# Fitting a helical minibinder to thioredoxin

The starting design is a 69-residue minibinder that lays two helices against a thioredoxin from Syntrophobacteraceae. All structures and binding effects described here are inferred by computation, not measured.

Target sequence: MLRSIVQDSFIIQCSQCGVKNRIPRSRAGEKAVCGKCRAPLHFTAAYPQHPVDADDRTFEAEVIRFAGPVLVLFWARWCGHCRVLLPLVDELSSEYSGRIKFIKVDLDKSPALASQYQVQSVPTMLVFKNGRLVNRLLGALPKDQIVQHLRALL

Starting binder sequence: SIDIEALIEFFKRIRERLFRFFEREFERWRRENPDASEEEAQRVREFQESIMQMVWREQMRILNLVQQQ

The predicted pose of the binder on its target:
Amino acid sequence: MLRSIVQDSFIIQCSQCGVKNRIPRSRAGEKAVCGKCRAPLHFTAAYPQHPVDADDRTFEAEVIRFAGPVLVLFWARWCGHCRVLLPLVDELSSEYSGRIKFIKVDLDKSPALASQYQVQSVPTMLVFKNGRLVNRLLGALPKDQIVQHLRALL
Amino acid sequence: SIDIEALIEFFKRIRERLFRFFEREFERWRRENPDASEEEAQRVREFQESIMQMVWREQMRILNLVQQQ
């Protein structure tokens, strides 16, 4: 029971005094201040206008530590169905700017992520909320089905 | 110990060569089948893609086994 009471949270180190502050992930995007010195705490919550390319080196920062919903598309240049889905993800990134962060991961550059998340085919989309994997979408889904999943995430 | 980065690059190079081979084979098929429908052409591309995905999955299986050392 104690673990179910300790909700999904993350730790932000205050840039002014160095004290670590625990913030519930459900309050991501809200203004927060350090509990010791009252300086503002900065979240990495800026939503880009376009999908962000991530790889084995940057995934933790771009996805796991991002305070908000993230859709991650795994793709490869040799994947024909990905050619249809890539521009759709670009379109959705613009449409959902400020609400959902979109990430593209090139399998040819990111073998560790593919192994870690057991990505066995492309295209595959992983859906994260506050650093937790909450859904896995396989194949090149039509736009309306992707949108349905995105609306459920908000 | 096995040089994981070299193996990753070797596997990537194999996939690139195979992909270029399939691109050429599709162009040859297109010339030999000028009246084929887009549906038929898509089936050929899907077969080629299925081979690419199978190769990638096997290469990842090998990398995972090596990395468990």
């Amino acid at each position: 029971m104690l673990r179910s009471i300790v909700q999904d949270s993350f730790i932000i180190q205050c840039s002014q005094c160095g004290v670590k502050n625990r913030i519930p992930r459900s309050r991501a995007g809200e203004k927060a201040v350090c509990g010791k010195c009252r300086a503002p705490l900065h979240f990495t919550a800026a939503y880009p206008q376009h999908p962000v390319d991530a790889d084995d080196r940057t995934f933790e920062a771009e996805v796991i530590r991002f305070a908000g919903p993230v859709l991650v598309l795994f793709w490869a240049r040799w994947c024909g169905h990905c050619r249809v889905l890539l521009p759709l993800v670009d379109e959705l990134s613009s449409e959902y700017s400020g609400r959902i962060k979109f990430i593209k991961v090139d399998l040819d550059k990111s073998p560790a992520l593919a192994s870690q998340y057991q990505v066995q085919s492309v295209p595959t989309m992983l859906v994260f909320k506050n650093g937790r994997l909450v859904n896995r979408l396989l194949g090149a889904l039509p736009k309306d089905q992707i949108v349905q999943h995105l609306r459920a995430l908000l | 110990s096995i040089d994981i980065e070299a193996l990753i690059e070797f596997f990537k190079r194999i996939r690139e060569r195979l992909f270029r081979f399939f691109e050429r084979e599709f162009e040859r098929w297109r010339r030999e089948n000028p009246d084929a429908s887009e549906e038929e052409a898509q089936r050929v591309r899907e077969f080629q893609e299925s081979i690419m995905q199978m190769v990638w999955r096997e290469q990842m299986r090998i990398l995972n086994l090596v990395q468990q050392q």

Helix 2 of the binder supplies most of the contacts. Its Glu49 meets the target's Cys79, Gly80 and His81, while its Met52, Gln53 and Trp56 gather around the target's Trp78. Further along, it reaches target Gln120 and Ser115. From helix 1, Ile8 rests on target Pro111, Arg15 forms a salt bridge with target Asp108, and Phe19 lies against Trp78.

Each step modifies the template, meaning the best design so far.

## Along both helices

What happens when helix 2 receives E49R and R57S?

Predicted affinity decreases sharply. In the template, Glu49 hydrogen-bonds to target His81 and the backbone of Gly80, and Arg57 to the backbone of target Gln120. The variant cannot be placed reliably on the target. Losing those bonds is a plausible cause, though the two substitutions cannot be judged separately.

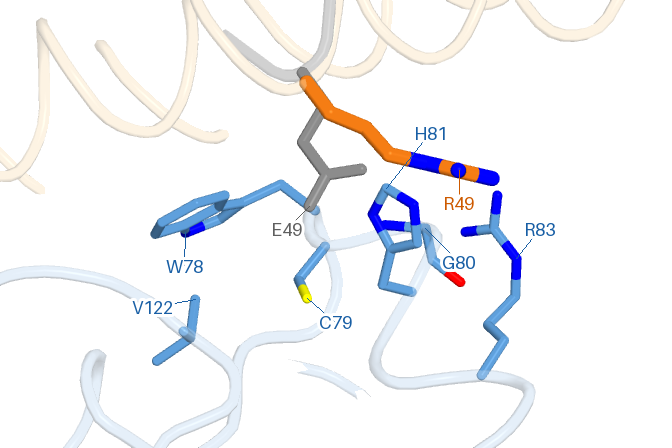
E49R is overlaid on the template's pose, with the old side chain gray, the new one orange, and target residues, including Cys79, Gly80 and His81, blue. Only one of the repeated predictions is pictured each time, with dashes for its possible hydrogen bonds; the text goes by what most predictions agree on, which may be fewer bonds.

How do I4V, I8A and K12I fare in helix 1?

They are predicted to be advantageous, and all three enter the template. Lys12 only grazes target Asp108, whereas Ile12 sits against both Asp108 and Pro111. Ala8 keeps the Pro111 contact, and position 4 has no stable partner before or after. Helix 2 contacts also shift, with Arg57 losing its backbone hydrogen bond. Nonpolar packing against the proline ring may explain the gain, but K12I is not tested alone.

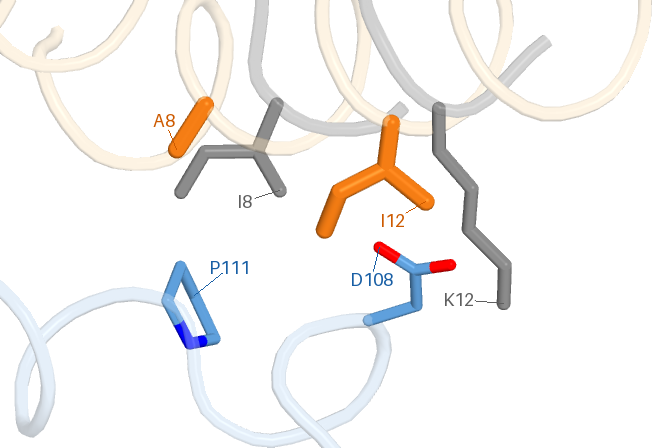
K12I and I8A appear beside target Asp108 and Pro111.

What follows from combining R15W, F19Y and Q53D?

The combination is expected to hurt badly, and no dependable binding arrangement emerges. Tryptophan cannot reproduce Arg15's salt bridge with target Asp108. Aspartate, shorter than Gln53 and charged, may fail to preserve its hydrogen bond to the backbone of target Val122. Tyrosine also adds a hydroxyl where Phe19 meets target Arg77 and Trp78.

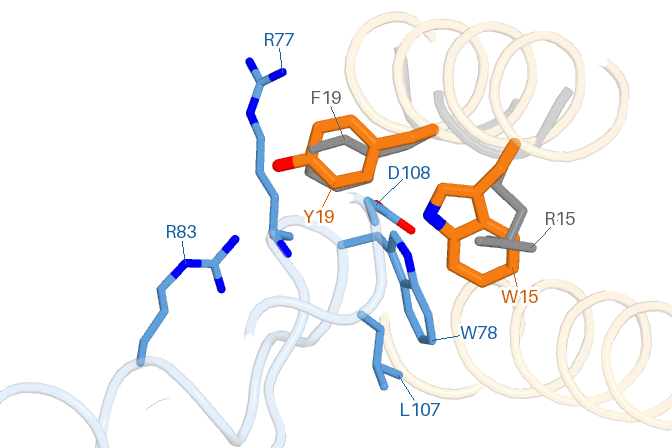
R15W and F19Y are overlaid on the template's pose near target Arg77, Trp78 and Asp108.

Do I12E, E49K and Q53L help or hurt?

They are predicted to be very damaging. The binder's position becomes uncertain, so only the template's contacts offer clues. Glu12 would put a negative charge beside target Asp108, Lys49 reverses the charge facing target Gly80, and the Leu53 side chain cannot hydrogen-bond to target Val122.

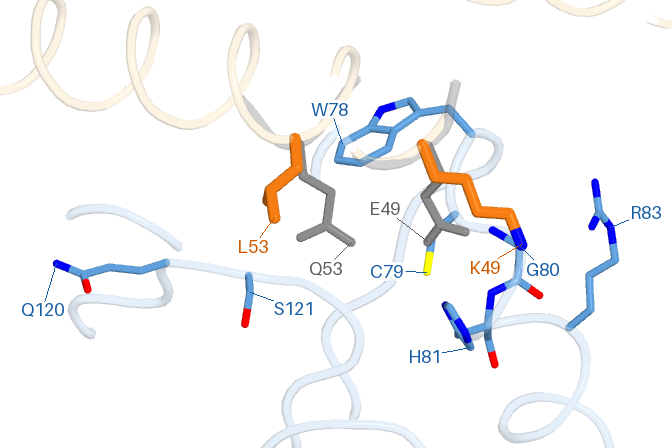
Q53L and E49K are overlaid on the template's pose near target Trp78, Cys79, Gly80 and Ser121.

## Facing the target's Arg77, Trp78 and Asp108

What is the effect of F19Q with Q67N?

Predicted affinity decreases steeply, leaving no trustworthy model of the complex. Phe19 lies against target Arg77 and Trp78, while Gln67, near the end of helix 2, only brushes target Ser115. The lost phenyl ring is the likelier cause, since its flat face suits both arginine and tryptophan neighbours.

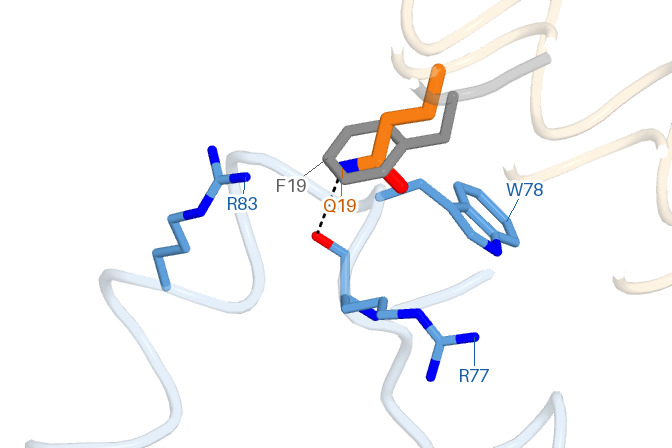
F19Q is shown with target Arg77, Trp78 and Arg83.

How does a variant carrying R15S, R57N and N64V compare?

It is far inferior by the score and has no well-defined placement. The substitutions remove the groups behind Arg15's salt bridge to target Asp108 and Asn64's hydrogen bond to target Ser115, and shorten the side chain lying on target Gln120. Any of these could contribute.

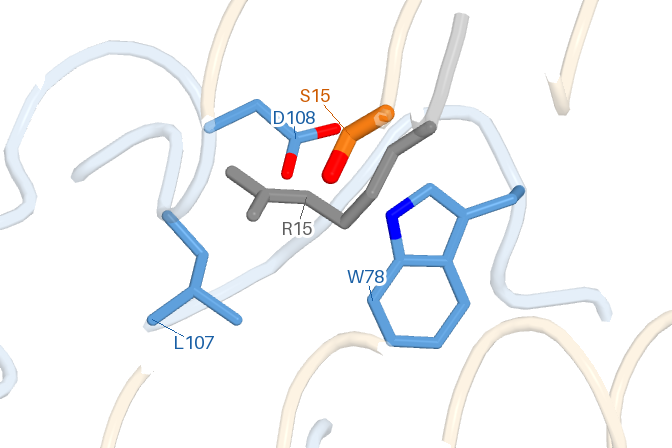
R15S is shown with target Trp78, Leu107 and Asp108.

What do R15A, F19I and R20E do together?

They are expected to hurt severely. The binder's Arg20 sits near the similarly charged target Arg77, so glutamate could in principle relieve repulsion. The variant cannot be positioned with confidence, however, and any such benefit is probably outweighed by losing both the Asp108 salt bridge and the ring against Trp78.

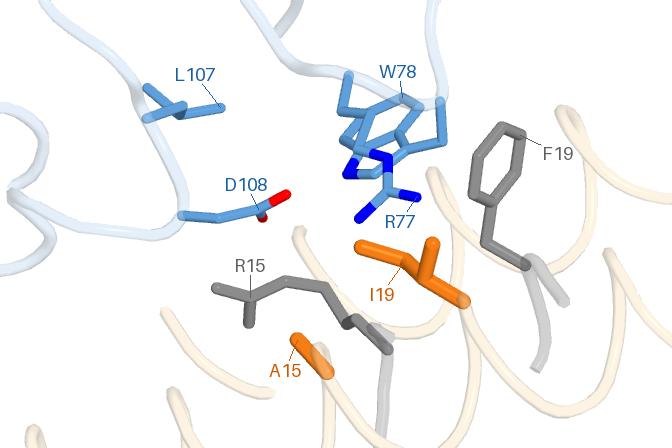
F19I and R15A appear with target Arg77, Trp78, Leu107 and Asp108.

Where do E16I, F19Y and R57P lead?

Predicted affinity decreases greatly, and the binding geometry is unresolved. Glu16 makes only glancing contact with target Arg77, although their charges are complementary. Tyrosine keeps a ring at position 19 but makes its tip polar. Proline replaces a contact with target Gln120 and may distort helix 2, so tyrosine cannot take the blame alone.

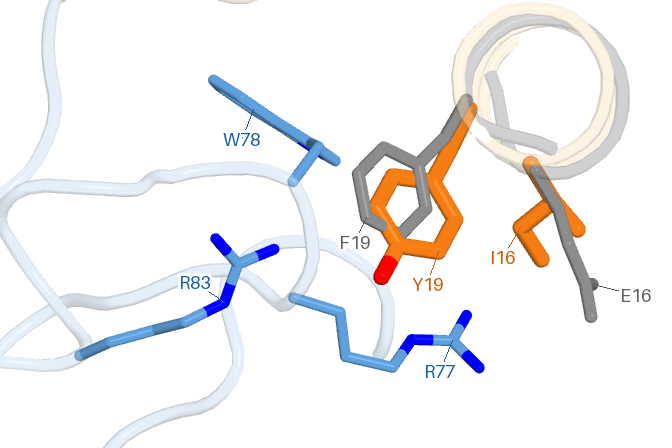
F19Y and E16I appear with target Arg77, Trp78 and Arg83.

How does the binder respond to A8K, E16L and F19E?

The set is predicted to be highly damaging, with no convincing fit to the target. Lys8 brings charge to a nonpolar contact with target Pro111. Glu19 might attract target Arg77, but it is probably a poor replacement for a ring against Trp78.

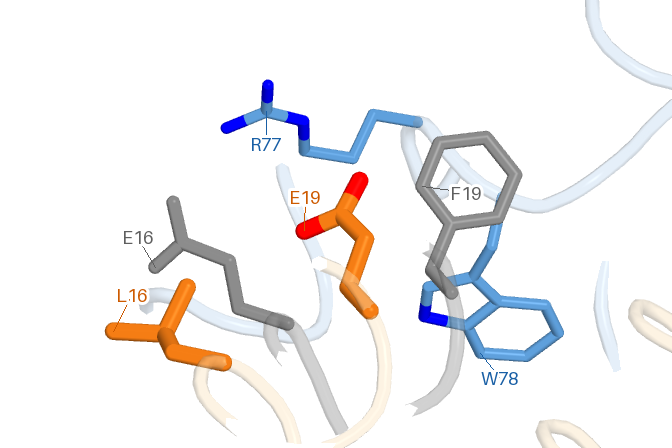
F19E and E16L are drawn beside target Arg77 and Trp78.

## Around the target's Gln120 loop and Pro111

What comes of W56L and R61Q in helix 2?

Predicted affinity increases greatly, and this variant becomes the template. Leu56 retains the tryptophan's contacts with target Trp78, Leu107, Gln120 and Ser121, giving up Val119. Gln61 lightly touches Gln120, whereas Arg61 has no lasting contact. The binder's Met60 now leans on Gln120 as Arg57 eases away, and Asn64 loses its hydrogen bond to target Ser115.

Leucine may fit among these target loops more comfortably than bulky tryptophan. The contacts alone do not explain so large a gain, and R61Q may share the credit.

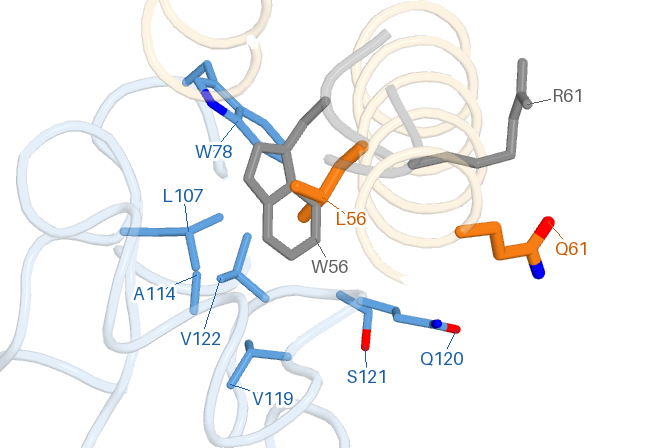
W56L and R61Q are shown with target residues including Trp78, Leu107, Val119 and Gln120.

How do I12G, Q53T and Q61Y affect this template?

The result is far inferior by the score. Gly12 loses the contacts with target Asp108 and Pro111. Thr53 only skims target Trp78 and lacks Gln53's packing and backbone hydrogen bond at target Val122. Tyr61 finds no steady partner. Shortening side chains on both helices probably loosens two parts of the interface at once.

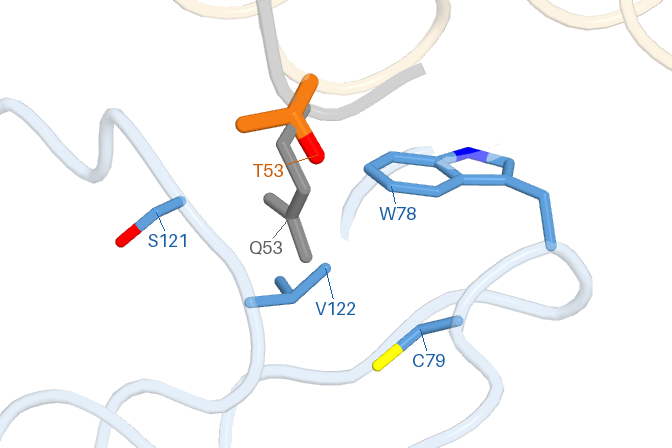
Q53T is drawn with target Trp78, Cys79, Ser121 and Val122.

What happens with R57A and Q67K?

The pair is predicted to be tolerated, with essentially no change, and the template is kept. Position 57 only grazes target Gln120 as either arginine or alanine. Lys67 trades Gln67's hydrogen bond to target Ser115 for faint contact with Ser115 and Gln116, suggesting that this peripheral bond is dispensable.

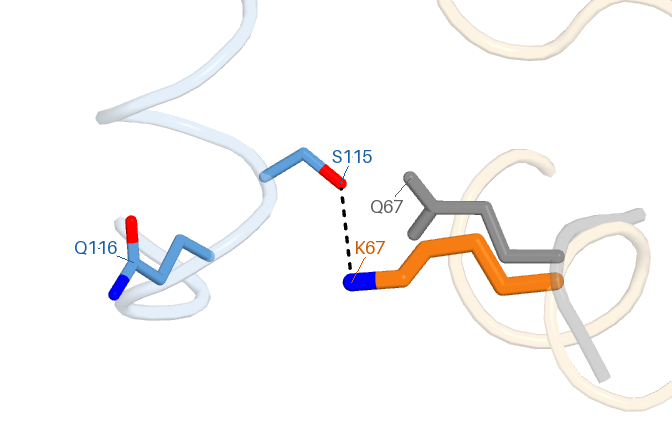
Q67K appears beside target Ser115 and Gln116.

What is the outcome of pairing I12Y with L56I?

Predicted affinity decreases markedly. Tyr12 keeps target Asp108 but loses Pro111, and Ile56 keeps target Trp78 and Leu107 but loses Gln120 and Ser121. New contacts from the binder's Glu49 to Trp78 and its Arg57 to Gln120 do not compensate. Isoleucine branches closer to the backbone than leucine, which may stop it spanning this site.

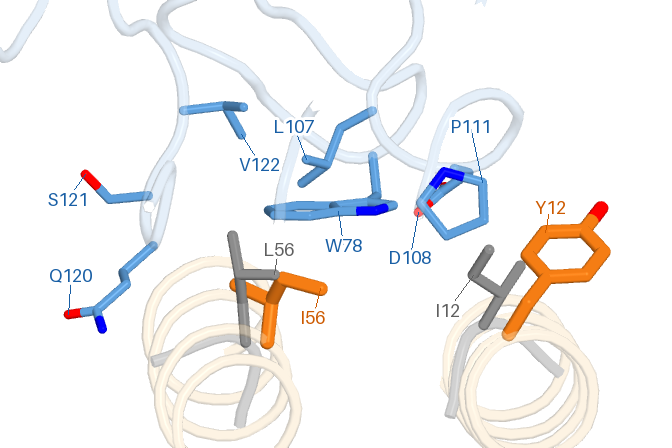
L56I and I12Y are shown with target residues including Trp78, Asp108, Pro111 and Gln120.

How do the two alanine substitutions I12A and R57A fare?

Together they are expected to hurt substantially. Ala12 loses target Pro111 and scarcely reaches Asp108, while position 57 stays in slight contact with target Gln120. The binder's unchanged Gln53 also stops packing against target Trp78 and Val122, so the pair may alter how the whole binder sits.

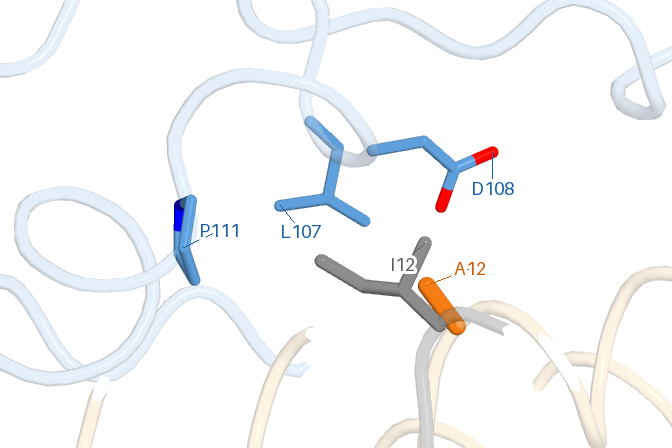
I12A is drawn with target Leu107, Asp108 and Pro111.

## From the target's Cys79 across to Leu107 and Asp108

What do E49A and L56D bring?

They are predicted to be severely damaging, and no reliable complex is found. Alanine cannot make Glu49's hydrogen bond to the backbone of target Gly80. Aspartate would place a charge against target Trp78 and Leu107, where shedding its surrounding water is probably costly.

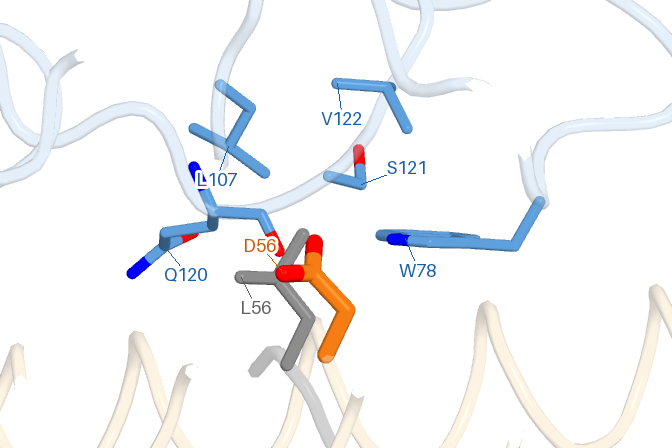
L56D appears among target Trp78, Leu107, Gln120, Ser121 and Val122.

What if the same positions receive E49M and L56I?

This variant is far inferior by the score. Met49 lies against target Trp78 and Cys79 but makes no hydrogen bond to Gly80. Ile56 retains only target Leu107. Both variants with Ile56 lose contact with target Gln120 and Ser121, which suggests that shape matters here as well as hydrophobicity.

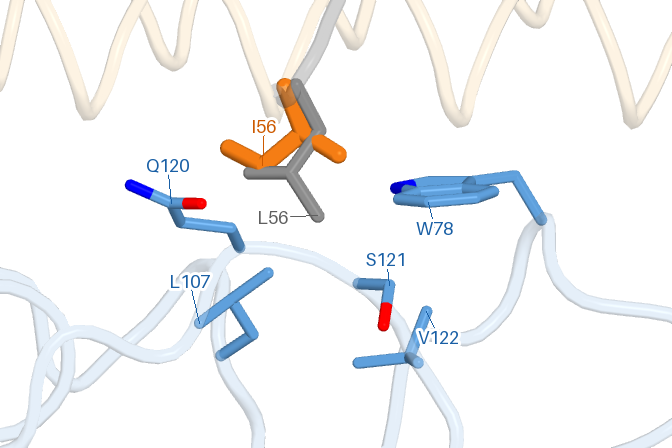
L56I appears among target Trp78, Leu107, Gln120, Ser121 and Val122.

How does E5N with I12A compare with the template?

Predicted affinity is about unchanged, and the template stays. Asn5 brushes target Ala112, whereas Glu5 has no steady contact. Here Ala12 holds on to both target Asp108 and Pro111. Alanine can therefore serve at this position, and the large loss with I12A and R57A seems to depend on that combination, since each is tolerated with another partner.

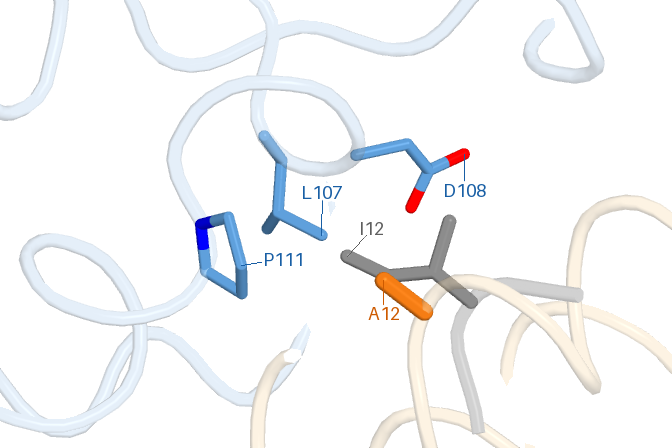
I12A is shown beside target Leu107, Asp108 and Pro111.

## The whole interface

The best design carries I4V, I8A, K12I, W56L and R61Q, and is far superior to the starting design by the score.

Final binder sequence: SIDVEALAEFFIRIRERLFRFFEREFERWRRENPDASEEEAQRVREFQESIMQMVLREQMQILNLVQQQ

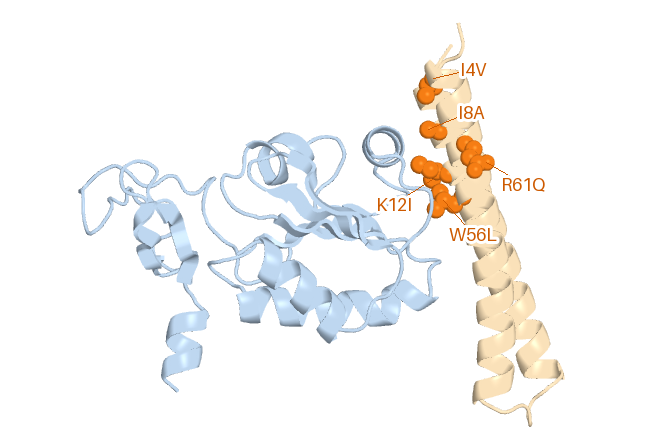
The final complex shows the target in pale blue and the binder in pale orange, with side chains that differ from the start as orange spheres.

The predictions favor a binder that surrounds the target's Trp78 with Phe19, Met52, Gln53 and Leu56. Leucine is the preferred residue among those tried at position 56, where it also reaches target Leu107, Gln120 and Ser121. At position 12, a modest nonpolar side chain suits target Pro111: isoleucine, or alanine in some settings. Met52 and Met60 supply further packing but are never varied.

The favored polar contacts are a salt bridge from binder Arg15 to target Asp108, and hydrogen bonds from binder Glu49 and Gln53 to the target backbone at Gly80 and Val122, respectively. Binder positions 5 and 67 appear more permissive, as does 57 in some combinations.

Because every step combines substitutions, these individual preferences remain inferences. Taken together, the predictions argue against replacing Phe19, removing the polar groups at 15, 49 or 53, putting charge or early branching at 56, and introducing glycine or proline into the contacting helices.